The target is a SnoaL-like domain-containing protein from Actinomycetes.

Target sequence: MATELTLTQTEEIRRLFALFSHVFDNGEVDALDQVFAADGAIELARTGSVFQGLDAIRKFNLSLGEHSPDHHTVDTVLSVDEDGTVRGRSRYLAILPDGSLHNGDYFDVLVHTEAGWRIAYRRSVPRYPLAGLH

Starting binder sequence: SEEEREEYILVMVNVVLNYIANEGYTNEEAWEQLEEFAEENGVELDEISKEEFLELDDIEVARFIYKFEFENAPSAIAFIF

Folding the sequences together gives this model.
Amino acid sequence: MATELTLTQTEEIRRLFALFSHVFDNGEVDALDQVFAADGAIELARTGSVFQGLDAIRKFNLSLGEHSPDHHTVDTVLSVDEDGTVRGRSRYLAILPDGSLHNGDYFDVLVHTEAGWRIAYRRSVPRYPLAGLH
Amino acid sequence: SEEEREEYILVMVNVVLNYIANEGYTNEEAWEQLEEFAEENGVELDEISKEEFLELDDIEVARFIYKFEFENAPSAIAFIF
Repeated sequence: MATELTLTQTEEIRRLFALFSHVFDNGEVDALDQVFAADGAIELARTGSVFQGLDAIRKFNLSLGEHSPDHHTVDTVLSVDEDGTVRGRSRYLAILPDGSLHNGDYFDVLVHTEAGWRIAYRRSVPRYPLAGLH
Repeated sequence: SEEEREEYILVMVNVVLNYIANEGYTNEEAWEQLEEFAEENGVELDEISKEEFLELDDIEVARFIYKFEFENAPSAIAFIF
């Protein structure tokens, strides 16, 4: 049996995804604990890299520096598994500093903490442009 | 600090290393990608010979690619996220 999220919970999670873009894209690494769970992770599916924990996520953010894309998370579909796990599936659109575009999918696990919703796991799966550049 | 800067560089070098491994590129194929990159960006690939590049180990290949591409087209790495 699937339990549905409330409209309030859904809106709270959409705000979380908007916050990700503001915090990550502006390099506000001290605020990443407002976005990711303390033991949260980012996986880059194209490379197989996993940044486990806030420390690793902050270092990844800093390592992108001035070349970090601006992200826009859209088309979010939220669901709750039979075991109560909350998942998100979103399209991201990224604008690079040179004005070029790429997109992909985020497959998220969400958790609710005393401080609000957090991303527990984000798997980033690029779409366009395709691998094996021309 | 310089120590922190090297740490951040190694994060990205590891991302490149994982990309090469995940795509299954041999050193030959990675060299071909570098040649295409250099042509597309109007830069010369004369810091290393092909023979020298083909002898590099995995981390050395990743470090060279990161350095060369980041210096000449930093946005190329952003395709991974």

All structures and effects on binding described here come from computation, not from measurement.

The first candidate, N22R+E23Q+F81I, is predicted to be tolerated. At the binder's C-terminus, F81 lies among target residues that include F20, F24, L44 and F60. The smaller I81 keeps L44 and F60 and adds L64, suggesting that an aliphatic side chain can serve here. R22 stays against target T47 but loses the hydrogen bond from N22 to the backbone of target R46, while Q23 remains peripheral. The starting sequence stays as the working design.

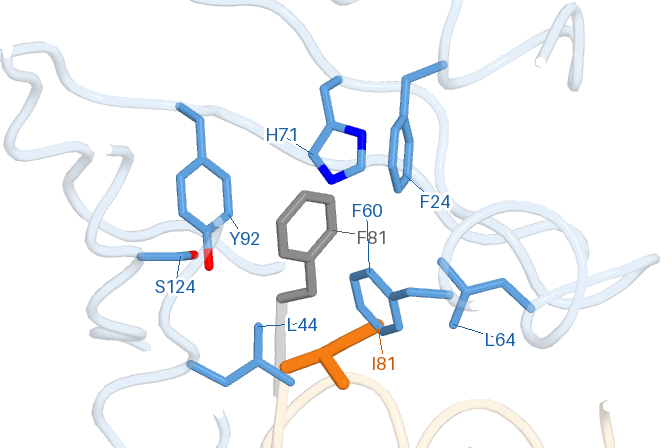
F81I, with the old side chain in gray, the new one in orange and target residues, including F24, L44 and F60, in blue. Here and below, any dashes link polar atoms that lie close in one sampled model; only those that persist from model to model count as bonds in the text.

Y8Q+N22W+I80M is predicted to weaken binding. Q8, in the binder's first helix, still meets target L62 and S63, though with less nonpolar surface than tyrosine. W22 reaches target G48 but gives up the hydrogen bond to R46, and M80 only grazes target L44 and T47, which I80 rested against. Any of these changes could contribute.

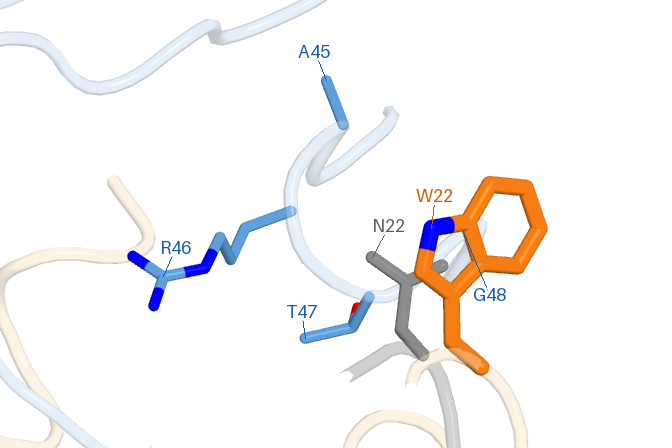
N22W beside target A45, R46, T47 and G48.

Y8T+F70E+I80L is expected to hurt badly. The complex can no longer be modelled reliably, so there are no new contacts to read. The binder gives up aromatic rings against target L62 and S63 (Y8) and H67 (F70), which may matter more than exchanging isoleucine for its isomer.

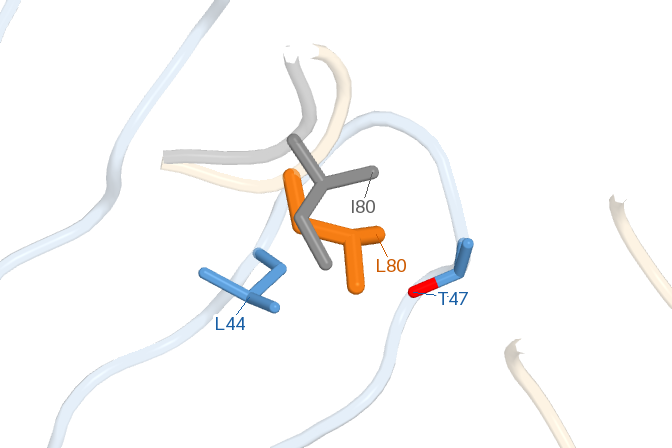
I80L with target L44 and T47.

Y8M+P74L+F81K is predicted to be severely damaging, and it too yields no dependable binding mode. Lysine brings a charge to the largely hydrophobic site of F81, where burial would probably be costly. The binder also loses the Y8 ring and a rigid loop proline beside target H67, so the cause is unresolved.

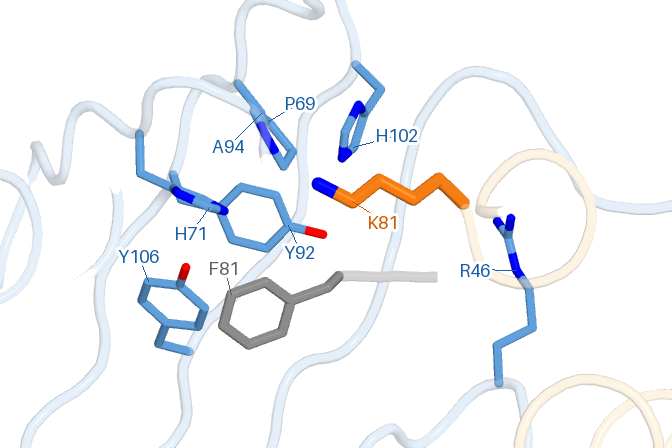
F81K, with the variant overlaid on the earlier pose, near target H71, Y92 and H102.

V11I is predicted to strengthen binding. In the first helix, V11 contacts target F51 and S63; isoleucine keeps both and also reaches K59. Its extra carbon probably fills space beside the nonpolar part of that lysine. The gain comes despite the loss of a backbone hydrogen bond from binder A78 to target H102 and of the contact between binder F81 and target S124. This candidate becomes the working design.

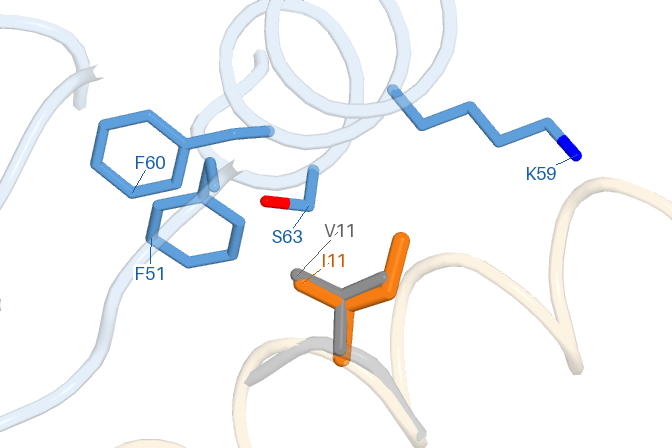
V11I among target F51, K59, F60 and S63.

I65Y+F70N+F81L is predicted to weaken binding sharply. The binder settles in a different orientation, where N70 scarcely reaches target H67 and L81 keeps target F24 and H71 but leaves L44 and F60. Position 65 has no consistent contact before or after. Losing both phenylalanines plausibly loosens the original fit.

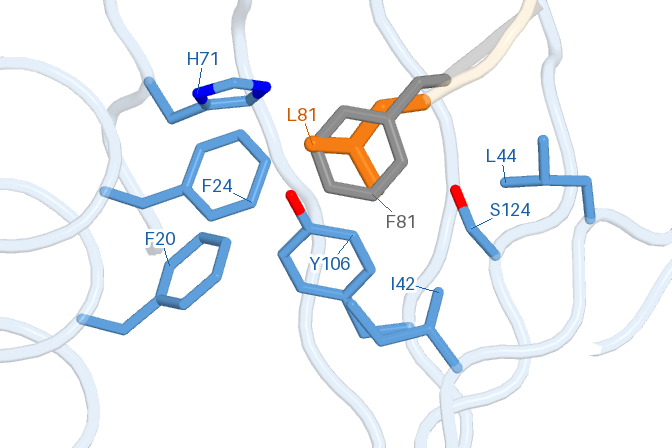
F81L with target residues including F24, L44 and H71.

E23Q+E69V+F81I is predicted to be advantageous. Q23 hydrogen-bonds to the backbone of target R46, which E23 only brushed. V69, in the fourth helix, gives target L133 a hydrophobic partner in place of a charged one, and I81 holds target L44 and F60. Binder Y19, N22 and F37 also gain contacts. E23Q and F81I appeared in the neutral first candidate, which makes E69V a tempting explanation, but the accompanying sequence differed. All three enter the working design.

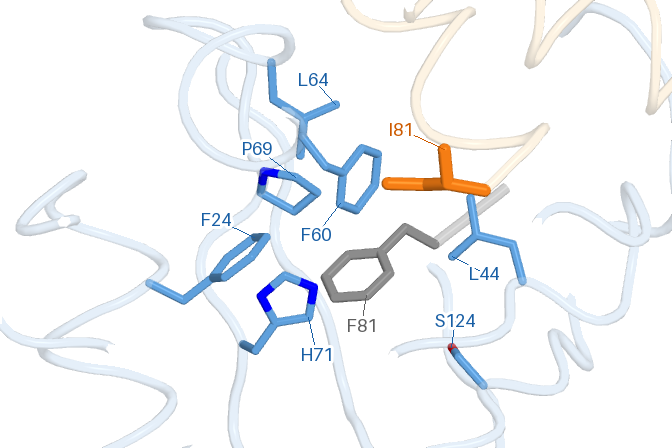
F81I with target residues including L44, F60 and L64.

I11E+Y19I+A78G is expected to hurt. The binder shifts, and E11 keeps none of the contacts of I11, consistent with a carboxylate being ill suited to the surface by target F51. I19 loses the hold that tyrosine had on target R46, T47, A131 and G132, while G78 only skims target L96.

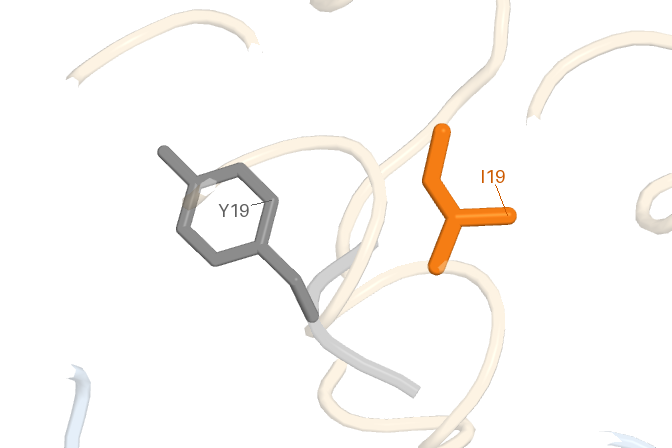
Y19I, with the old binder overlaid on the new pose and no target residue near enough to draw.

A large loss of binding is predicted for Y8I+Q33F+A78S. I8 retains target K59, L62 and S63, and S78 retains L96. F33, in the second helix, leans against target L133 instead of hydrogen-bonding to its backbone. Binder N22 and Q23 also lose hydrogen bonds to the backbone of target A45 and R46. These polar losses may contribute, but the contacts do not fully explain so large an effect.

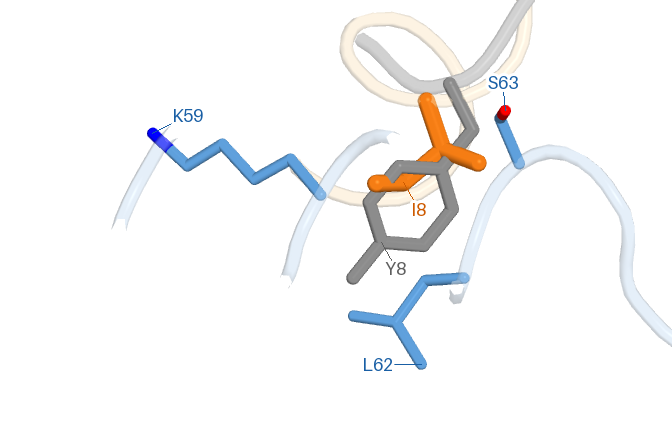
Y8I against target K59, L62 and S63.

Y8H+P74A+F79I is predicted to be highly damaging, leaving no trustworthy model of the complex. F79, in the binder's fifth helix, had lain among target L96, H102, P129 and H134, a span that isoleucine may be too small to cover. The changes at Y8 and P74 could also be responsible.

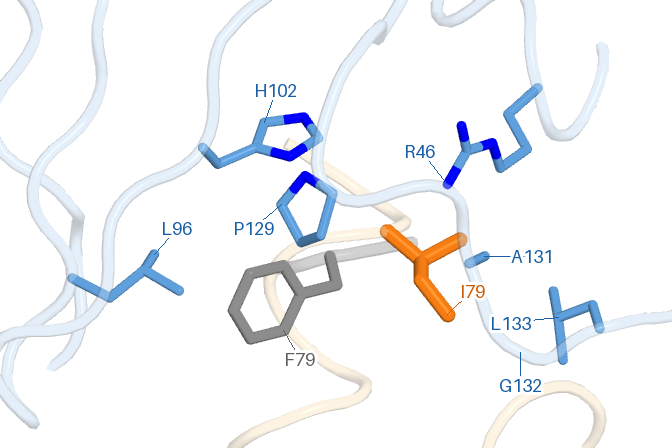
F79I with target residues including L96, H102 and P129.

N22R+A73S+A78R is expected to help. Where A78 touched only target L96, R78 extends to S100, H102 and P129 as well, probably because its long side chain can lie along that surface. R22 keeps target T47 and the hydrogen bond to the backbone of A45 but loses the one to R46, and S73 makes no lasting contact. Binder P74 gains a backbone hydrogen bond to target H67, while Q23 and Q33 lose their hydrogen bonds. R78 is the most visible gain, though it is not tested alone. The working design takes all three substitutions.

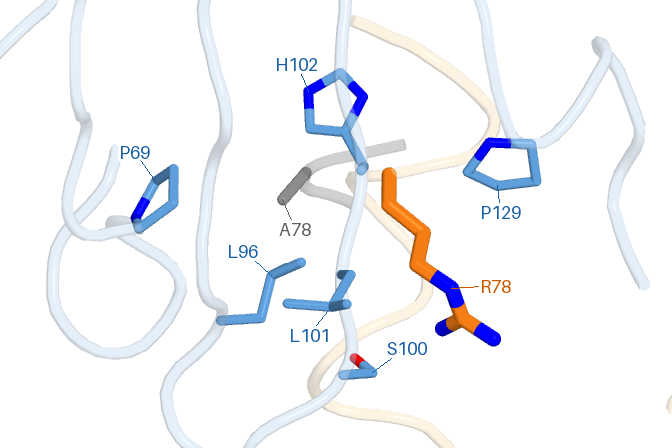
A78R with target residues including L96, S100, H102 and P129.

F70M on its own is predicted to weaken binding greatly. F70 sits against target H67, and with methionine there the binder finds no reliable placement. Since methionine is also hydrophobic, the flat, rigid shape of the phenyl ring seems to matter, whether for meeting the histidine or for supporting the binder's own fold.

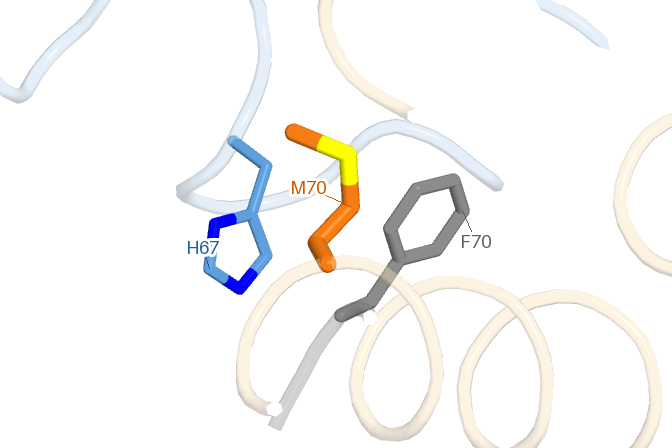
F70M beside target H67.

Y19E+R22S+Q23K is expected to hurt severely. These substitutions cluster in the part of the first helix that faces the target loop from A45 to T47. The binder repositions, E19 and K23 have no stable partners, and S22 hydrogen-bonds to the backbone of target V50 and Q52 instead. Those bonds apparently cannot replace the original contacts.

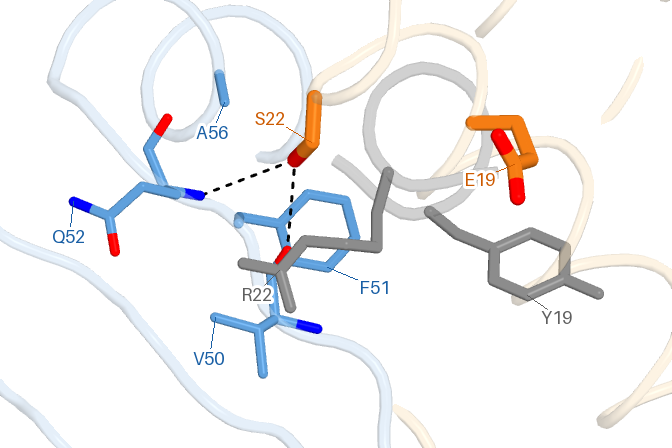
R22S and Y19E, with the old binder overlaid on the new pose, near target V50, F51, Q52 and A56.

Q23V+Y25S+F70Q is predicted to be damaging. Binder positions 23 and 25 go from marginal contact to none that persists. Q70 hydrogen-bonds to the backbone of target H67 and meets L96 and P97, but does so in an altered binding mode. New contacts at one position need not mean a better interface overall.

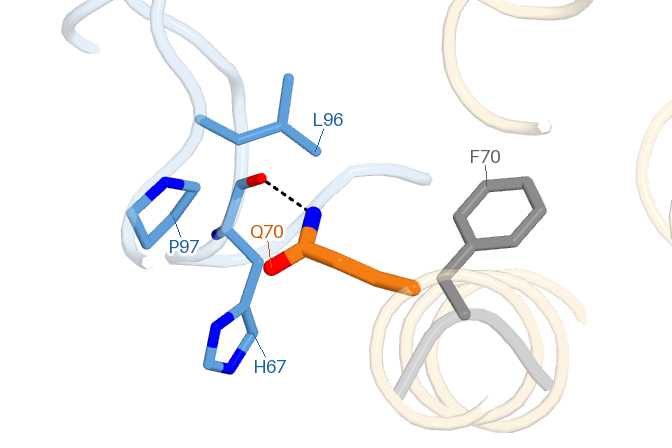
F70Q, with the old binder overlaid on the new pose, near target H67, L96 and P97.

Y8P+V69E+R78A is predicted to weaken binding substantially. Proline tends to disrupt helices, and P8 has only a glancing contact with target S63, while the neighbouring binder E7 loses its salt bridge to target K59. The other substitutions restore starting residues. E69 drifts from target L133, and A78 gives up target L96, S100 and P129, though it keeps H102 and gains a backbone hydrogen bond to R46.

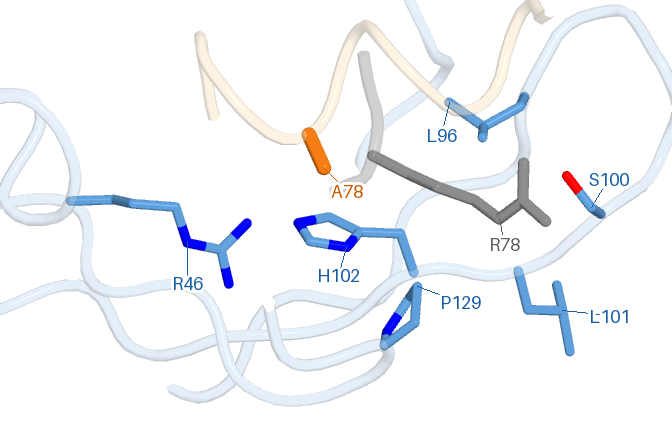
R78A with target residues including R46, L96 and H102.

V15E+Y19G+R78E is predicted to be very damaging, and no credible complex emerges. Each change has a plausible cost. E15 puts a charge where valine met target L44, G19 removes a well-engaged ring and may destabilize the helix, and E78 shortens and reverses the charge of the side chain that spanned target L96 to P129.

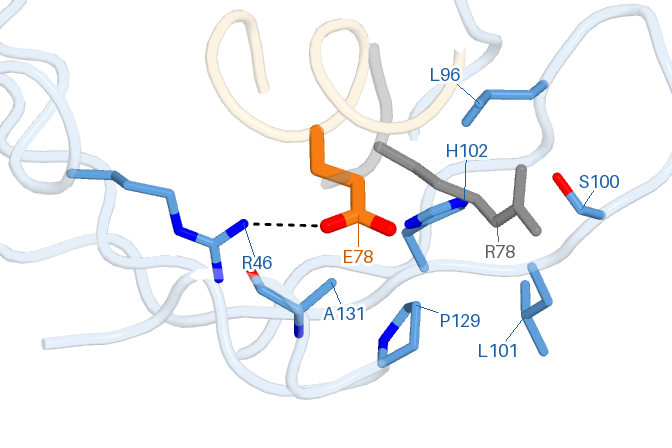
R78E with target residues including L96, S100, H102 and P129.

Weaker binding is predicted for F70W+R78T+I80M. W70 still meets target H67, and M80 rests against L133. The shorter T78 keeps target L96 and H102 and adds P69, but no longer reaches S100 or P129. Binder P74 also loses its backbone hydrogen bond to H67. Keeping an aromatic ring at position 70 is not enough to preserve this combination.

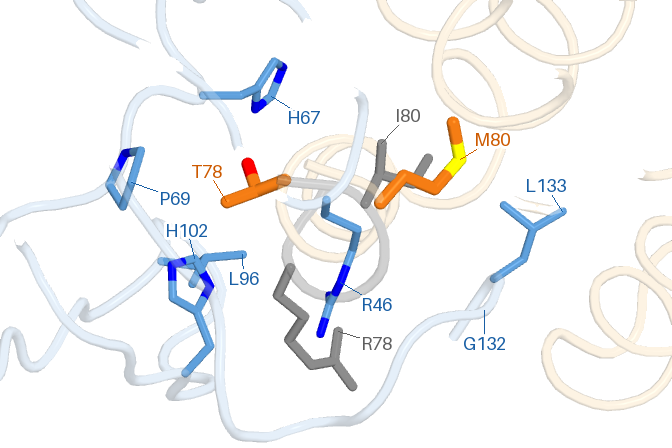
R78T and I80M with target residues including H67, L96, H102 and L133.

Y8E+V15I+L34M is expected to hurt considerably. The binder docks differently, with E8 detached from target K59, L62 and S63, and I15 from L44. Position 34 has no regular target contact in either form. Losing the tyrosine is one possible cause; another is that the extra carbon welcomed at position 11 finds no room at 15.

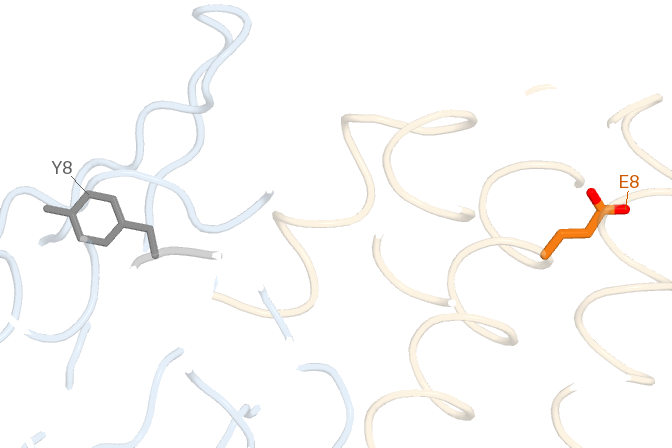
Y8E, with the old binder overlaid on the new pose and no target residue within drawing range.

Y19A alone is predicted to weaken binding dramatically. Alanine keeps target T47 but loses R46, A131 and the hydrogen bond to the backbone of G132. Binder F37 also leaves target H134, and P74 loses its hydrogen bond to H67. The tyrosine appears to bridge two target loops, a role consistent with the poor results of candidates carrying isoleucine, glutamate or glycine here.

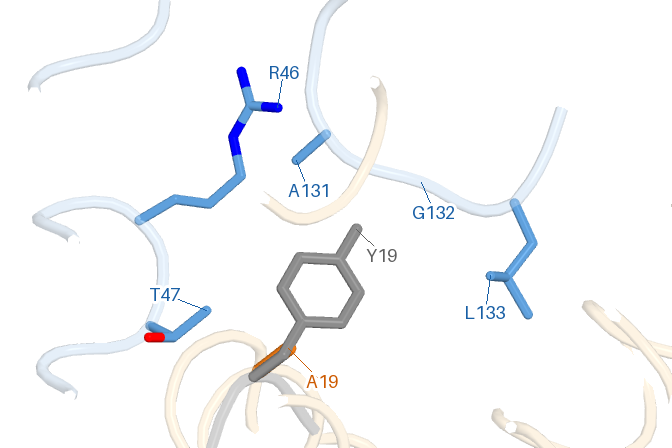
Y19A with target R46, T47, A131, G132 and L133.

The best design overall carries V11I+N22R+E23Q+E69V+A73S+A78R+F81I. It is predicted to bind far more strongly than the starting sequence, and its interface is modelled with confidence.

Final binder sequence: SEEEREEYILIMVNVVLNYIARQGYTNEEAWEQLEEFAEENGVELDEISKEEFLELDDIEVARFIYKFVFENSPSAIRFII

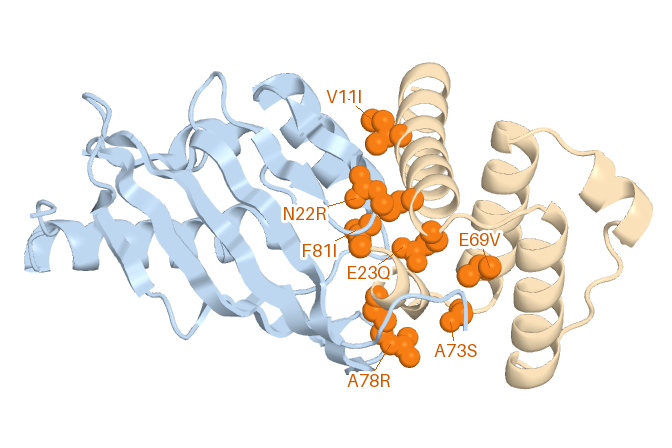
The whole final complex, with the target in pale blue, the binder in pale orange and side chains that differ from the start as orange spheres.

For this target, the predictions favor a first helix with nonpolar side chains at binder positions 11, 12 and 15, facing target F51, S63, L64 and L44, with isoleucine preferred over valine at 11. Binder E7 pairs with target K59, and N18 and R22 supply hydrogen bonds to target S49 and A45. Tyrosine at 19 and phenylalanine at 70 have the clearest case for being kept, since a lone substitution at either is predicted to be very costly. Y8 also looks worth keeping, although it was only ever replaced alongside other residues.

Toward the binder's C-terminus, the predictions favor a long arginine at 78 across target L96, H102 and P129, the phenylalanine retained at 79, and isoleucine or phenylalanine at 81 against target L44 and F60. Binder Q33, E36, F37, E40 and I65 surround target L133 and H134 with polar and nonpolar contacts. The predictions argue against shrinking the aromatic anchors and, on evidence from combined substitutions only, against proline in the first helix or charges at positions 8, 11, 15 and 81.